# Side-chain substitutions in a minibinder against an archaeal endonuclease

The target is an endonuclease from the TACK group of archaea, and the sequence used may be one domain of it. The site combines a β-strand, the aromatic side chains along it, and neighbouring helices and loops.

Target sequence: MHGDTDARRDGVRAHHRIAERYPTIRWAFKWRDFMISGVPDGITDNFVYEFKTTKNRFLLNYMKPVAFTQADLYAHFFRRPMKRVQIYLRETGEILTWMEYADEENARSTLEKFREHKYIK

The starting design is an 81-residue minibinder: EPELLDERTEEDYTAYAYRLDDKRILIRIVGEEAEMLALIDFPEEMELTDETRKILARRLVEMFARMFEELVEIFEEAEEQ

Backbone model:
Amino acid sequence: MHGDTDARRDGVRAHHRIAERYPTIRWAFKWRDFMISGVPDGITDNFVYEFKTTKNRFLLNYMKPVAFTQADLYAHFFRRPMKRVQIYLRETGEILTWMEYADEENARSTLEKFREHKYIK
Amino acid sequence: EPELLDERTEEDYTAYAYRLDDKRILIRIVGEEAEMLALIDFPEEMELTDETRKILARRLVEMFARMFEELVEIFEEAEEQ
């Protein structure tokens, strides 16, 4: 049984079948030898779109904060007021959807934690 | 062959937008110690005219230039310890 590989493959297939289709962005930023990158699942004039999959409702408690923070960061960088987040539960086939104003405070707080790690090192 | 759609020169960097094909725009930003690449893929059903593509390229350059500037500032501040 191939738990991680199977779950990742299932997630990719769900993304291709279920995720809403918007223009997508793949980006990378390099500072000297450091690189960071991101792949927002969609961007429109009014919102950023993030699509995630997880196995069940128990794991949803961990996936939702990750998805929301990613959407909040992308909304901050791309100056969009709203975020649209969908999470597909593979075990039940449920699609949970949120359409909310992006949380600017969460985005800024997350960026500040990143800066603090750079200062400590 | 990539077609240059937009170019923006600032004091510390230059940002470019290229048309790779009918559905893809590439953004490249080059500074002294940093650079950025972004690939934008448009859905097959979205129609892009030449005029719309140039408008989008300009907006994308502006958007990624802001992001580039913010990221450079973050790294520069981290190094000024």
């Amino acid at each position: 049984m191939h738990g991680d590989t199977d779950a990742r493959r299932d997630g990719v297939r769900a993304h291709h079948r279920i995720a809403e289709r918007y223009p997508t962005i793949r980006w990378a930023f390099k500072w000297r030898d450091f690189m960071i990158s991101g792949v927002p699942d969609g961007i429109t004039d009014n919102f950023v779109y993030e699509f995630k999959t997880t196995k069940n409702r128990f794991l949803l408690n961990y996936m939702k904060p990750v998805a929301f923070t990613q959407a909040d960061l992308y909304a901050h960088f791309f100056r969009r007021p709203m975020k649209r987040v969908q999470i597909y539960l593979r075990e039940t086939g449920e699609i949970l959807t949120w359409m909310e104003y992006a949380d600017e405070e969460n985005a800024r707080s997350t960026l500040e934690k990143f800066r603090e790690h750079k200062y400590i090192k | 062959e990539p077609e240059l759609l937009d170019e923006r020169t600032e004091e510390d960097y230059t940002a470019y937008a290229y048309r790779l094909d009918d559905k893809r725009i590439l953004i490249r930003i080059v500074g002294e110690e940093a650079e950025m690449l972004a690939l934008i893929d448009f859905p097959e059903e979205m129609e892009l005219t030449d005029e719309t593509r140039k408008i989008l390229a300009r907006r994308l350059v502006e958007m990624f230039a802001r992001m580039f500037e913010e990221l450079v500032e973050i790294f520069e501040e981290a190094e000024e310890q």

All structures and outcomes described here are computational predictions rather than laboratory measurements.

At the start, the binder's fourth strand pairs with the target backbone from T24 to K30. The binder's helix lies alongside, covering target W27, F29, W31, F77 and F78. Each step modifies the best design so far and is compared with it.

## Step 1: A38Y

A38Y, in the binder's pairing strand, is expected to reduce affinity. A38 rests against target W27, whereas the variant has no reliably placed complex. Tyrosine may be too large for this space, and alanine stays.

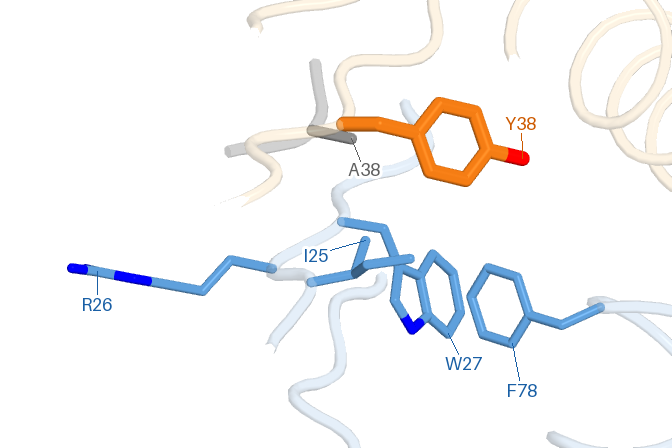
Binder A38Y beside target I25, R26, W27 and F78, with the old side chain gray, the new one orange and target residues blue. Here and below, any dashes link polar atoms that lie close in one sampled model; only those that persist from model to model count as bonds in the text.

## Step 2: R66H

The helix substitution R66H leaves the ranking about the same. Binder R66 lies against target R79, bringing two positive charges together. Histidine keeps the contact and replaces the charge conflict with a hydrogen bond, but this apparently better chemistry brings no clear gain. R66 remains.

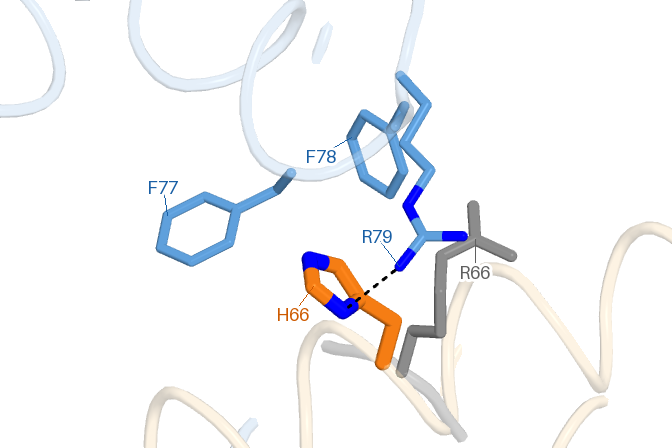
Binder R66H with target F77, F78 and R79.

## Step 3: E33Y

E33Y, in the loop before the pairing strand, is predicted to be very harmful. E33 touches target W31 and holds target R32 through both a backbone hydrogen bond and a salt bridge. Tyrosine removes the charge and adds bulk, either of which could explain why the variant cannot be docked with confidence. It is discarded.

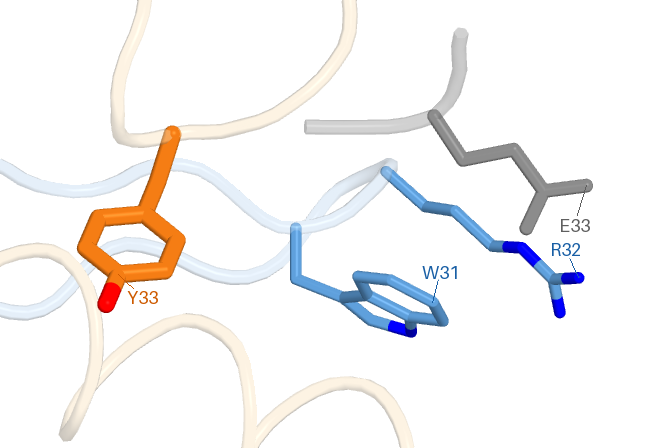
Binder E33Y, overlaid on the earlier design's pose, near target W31 and R32.

## Step 4: R53F + I74L

With R53F + I74L, both in the helix, the design ranks higher. Position 53 has no lasting target contact before or after. I74 meets target F114 and R115, while L74 meets only F114 in this model, so the contacts do not explain the gain. Leucine generally suits helices better than isoleucine, but neither substitution is isolated. Both are carried forward.

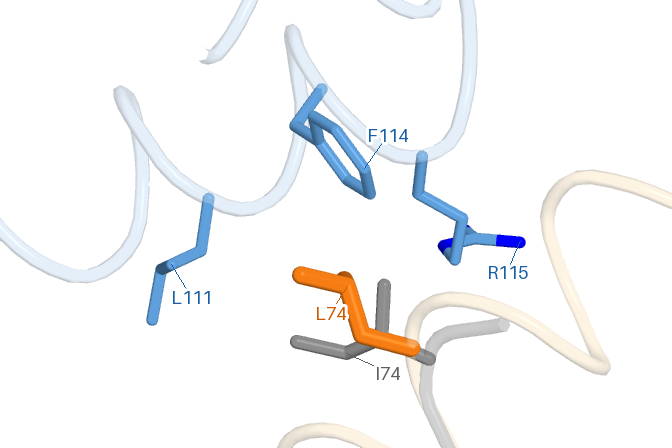
Binder I74L with target L111, F114 and R115.

## Step 5: E45D + R66L

E45D + R66L is predicted to be harmless, though of no benefit. In the loop after the pairing strand, the shorter D45 loses a marginal contact with target R21. L66 removes the repulsion with target R79 but only grazes that residue, and binder F75 gains contact with target I36. Small gains and losses may cancel, and the pair is not kept.

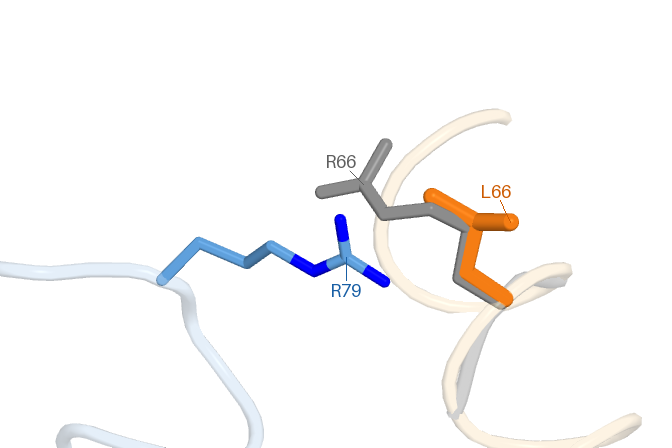
Binder R66L next to target R79.

## Step 6: M63I + R66E

The helix pair M63I + R66E underperforms in silico. I63 still contacts target F78, and E66 forms a salt bridge with target R79. Elsewhere, binder I40 gains contact with target I25, while binder E70 loses target F77. The β-branched isoleucine may fit the helix poorly, although either substitution could be responsible. Both are dropped despite the new charge pair.

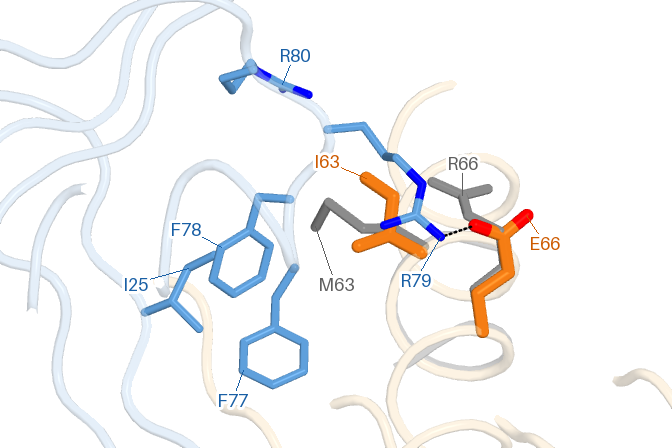
Binder M63I + R66E with target I25, F77, F78, R79 and R80.

## Step 7: R66H

R66H, now in the design carrying F53 and L74, ranks about level with it. Histidine again removes the like-charge pairing and leans on target R79, this time without a hydrogen bond. The best design so far is unchanged.

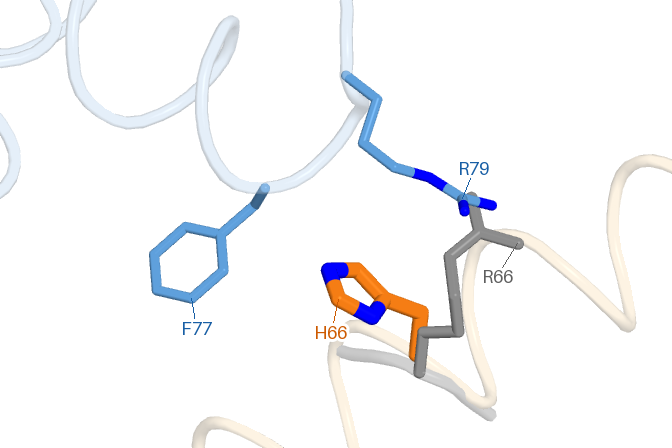
Binder R66H beside target F77 and R79.

## Step 8: D41T + M67F

D41T + M67F is expected to enhance affinity. On the strand, T41 keeps the backbone hydrogen bond to target T24 but gives up a salt bridge with target R26. On the helix, F67 contacts target W27, F77 and F78, as methionine does, while binder E70 loses contact with target H76. Threonine favors strands, and a rigid ring may fill the aromatic patch better, so either could contribute. Both are adopted.

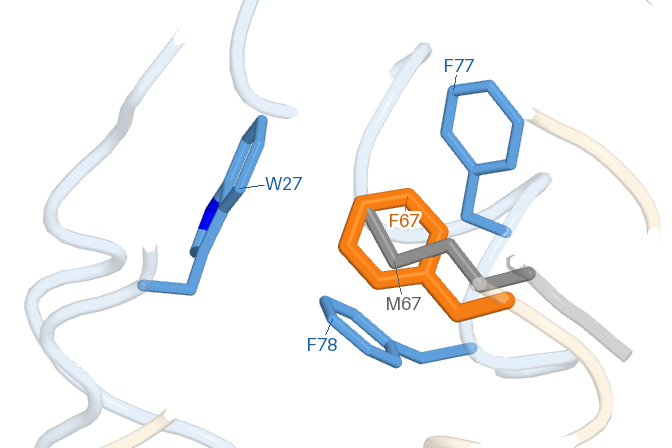
Binder M67F among target W27, F77 and F78.

## Step 9: L71V

Shortening a helix side chain with L71V is expected to hurt. L71 spans target F29, I36 and F77, but valine reaches only F29. Binder F75 picks up target F34, which apparently does not make up for the looser hydrophobic packing. Leucine is retained.

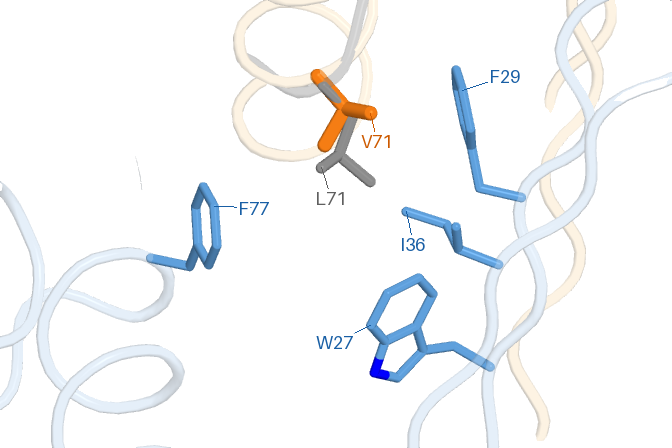
Binder L71V with target W27, F29, I36 and F77.

## Step 10: R66H

Made alongside T41 and F67, R66H outperforms the best design so far in silico. H66 stays against target R79 without arginine's repulsion. Binder E45 also gains a salt bridge with target R21, and binder M63 reaches target I43. Since the same substitution is neutral in steps 2 and 7, its value may depend on its surroundings, perhaps the adjacent F67. H66 is carried forward.

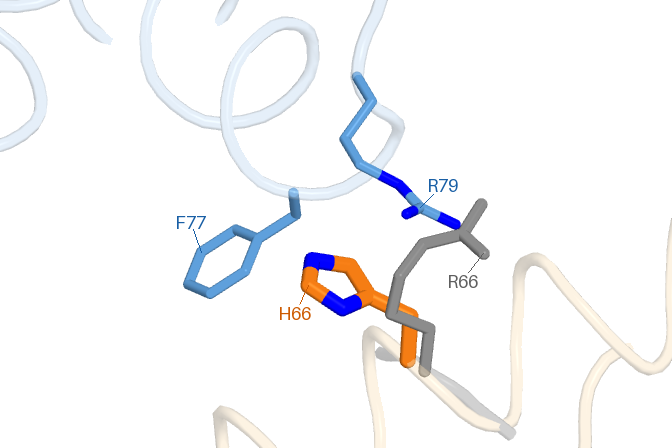
Binder R66H near target F77 and R79.

## Step 11: H66E + F67E

H66E + F67E ranks far lower and is rejected. The original residues cover target R79 and the patch formed by target W27, F77 and F78, while the variant yields no dependable binding geometry. Burying a charge among aromatic rings at position 67 is a likely cause, though E66 may contribute.

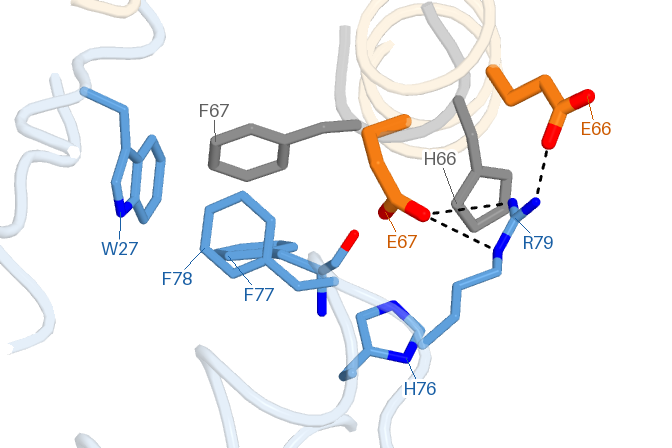
Binder H66E + F67E with target W27, H76, F77, F78 and R79.

## Step 12: E35P + P43L

A large loss of affinity is expected from E35P + P43L. Strand residue E35 shares a backbone hydrogen bond with target K30, and loop residue P43 sits against target R21, Y22 and P23. The variant's placement is uncertain. Proline lacks an amide hydrogen and may disrupt strand pairing at 35, while leucine at 43 may loosen the loop. Neither is kept.

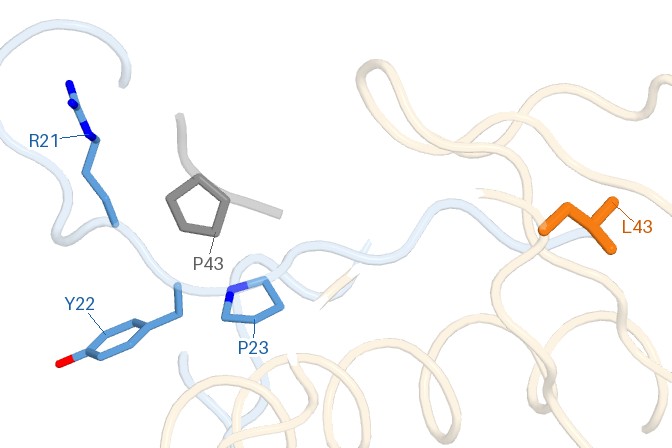
Binder P43L, overlaid on the earlier design's pose, near target R21, Y22 and P23.

## Step 13: L39Y + H66Q

L39Y + H66Q is predicted to be harmful. Y39 preserves the strand's backbone hydrogen bond with target R26, but Q66 hardly reaches target R79. The salt bridge from binder E45 to target R21 disappears, as does a contact from binder F75 to target Y119. The cost cannot be assigned to one substitution, and both are set aside.

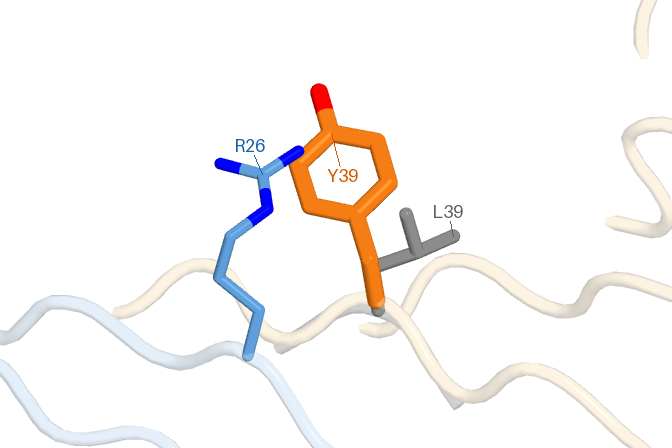
Binder L39Y beside target R26.

## Step 14: H66V

H66V underperforms by a wide margin in silico. Valine only brushes target R79, where histidine makes full contact. That alone seems insufficient, because L66 has similarly little contact in step 5 with no net penalty. Valine's low helix propensity may add to the cost. H66 stays.

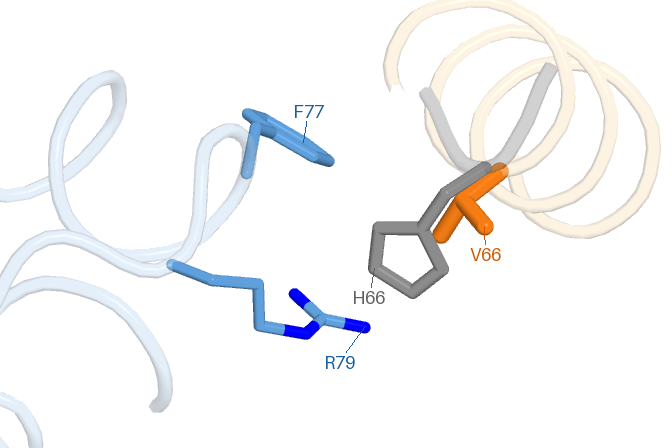
Binder H66V with target F77 and R79.

## Step 15: E33D + L74N

The design with E33D + L74N ranks lower. D33 retains glutamate's contacts with target W31 and R32, including the salt bridge. L74 by now lies against target L111, F114 and R115, and asparagine trades this packing for a hydrogen bond to R115. Lost hydrophobic contact is the likelier cause, although it is not tested alone. The pair is not adopted.

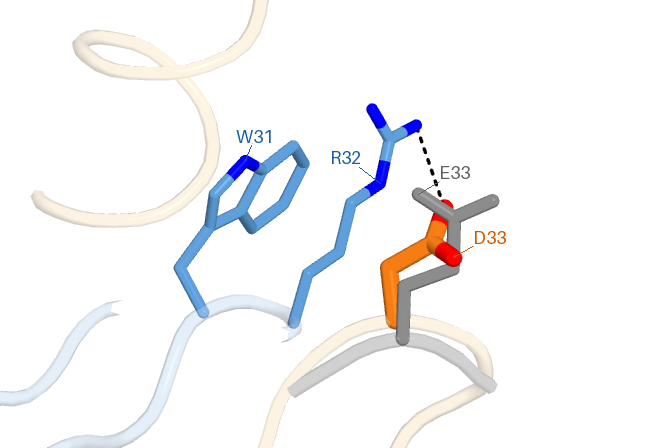
Binder E33D with target W31 and R32.

## Step 16: E79A

E79A, at the end of the helix, is expected to help. Alanine still touches target W31 but gives up hydrogen bonds to target W31 and Y119 and a salt bridge with target R32. Nearby, binder F75 and A78 gain contact with target I120, and binder Q81 forms a backbone hydrogen bond to target K121. Binder V72 and F75 lose target W31 and Y119, respectively. A small, helix-favoring residue may let the helix end settle against the target's C-terminus. A79 is kept.

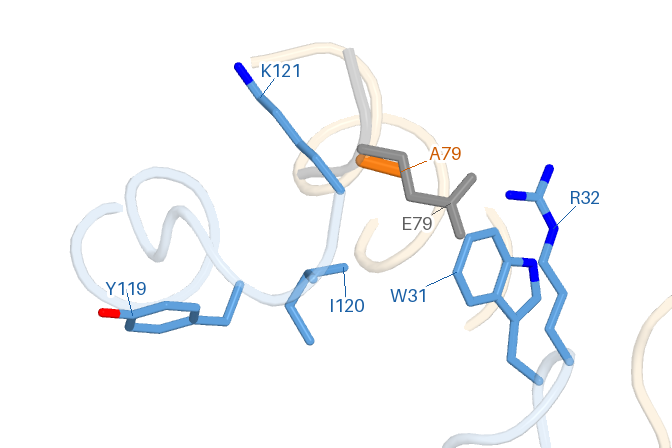
Binder E79A with target W31, R32, Y119, I120 and K121.

## Final design: D41T + R53F + R66H + M67F + I74L + E79A

The best design overall comes from step 16. It ranks far higher than the start, and its interface is predicted with confidence.

Final sequence: EPELLDERTEEDYTAYAYRLDDKRILIRIVGEEAEMLALITFPEEMELTDETFKILARRLVEMFAHFFEELVELFEEAAEQ

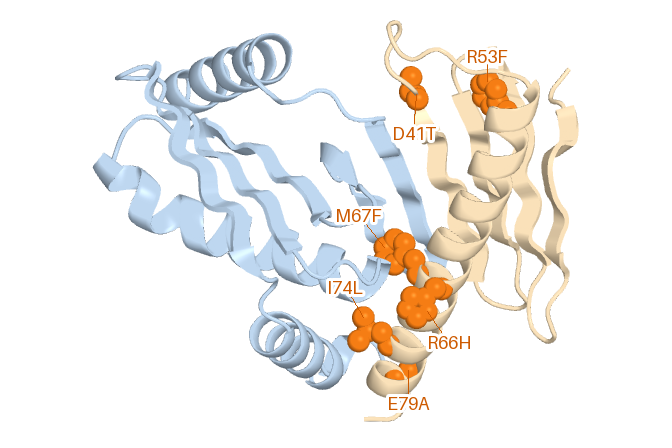
The final complex, with the target pale blue, the binder pale orange and side chains that differ from the start as orange spheres.

## What this target wants from a binder

The predictions favor a strand that pairs with the target backbone, joining binder positions 33, 35, 37, 39 and 41 to target R32, K30, A28, R26 and T24. They prefer an acidic residue at 33, facing target R32, and a small one at 38, over target W27. Tyrosine is disfavored at both, as is the combination of adding proline at 35 and removing it at 43.

Along the helix, the models favor substantial hydrophobic side chains. Binder M63 and F64 cover target F78, F67 fills the aromatic patch, and L71 spans target F29, I36 and F77. Binder L74 lies on target L111 and F114, while F75 reaches from target F29 and W31 to I120. Designs with a charge at 67, a shorter side chain at 71 or a polar one at 74 all rank lower, although only the change at 71 is isolated.

At the rim, the predictions favor histidine at 66 against target R79 in the later designs, and strongly disfavor valine there. They also prefer alanine to glutamate at binder position 79. An additional salt bridge or hydrogen bond at these edges does not by itself raise predicted affinity.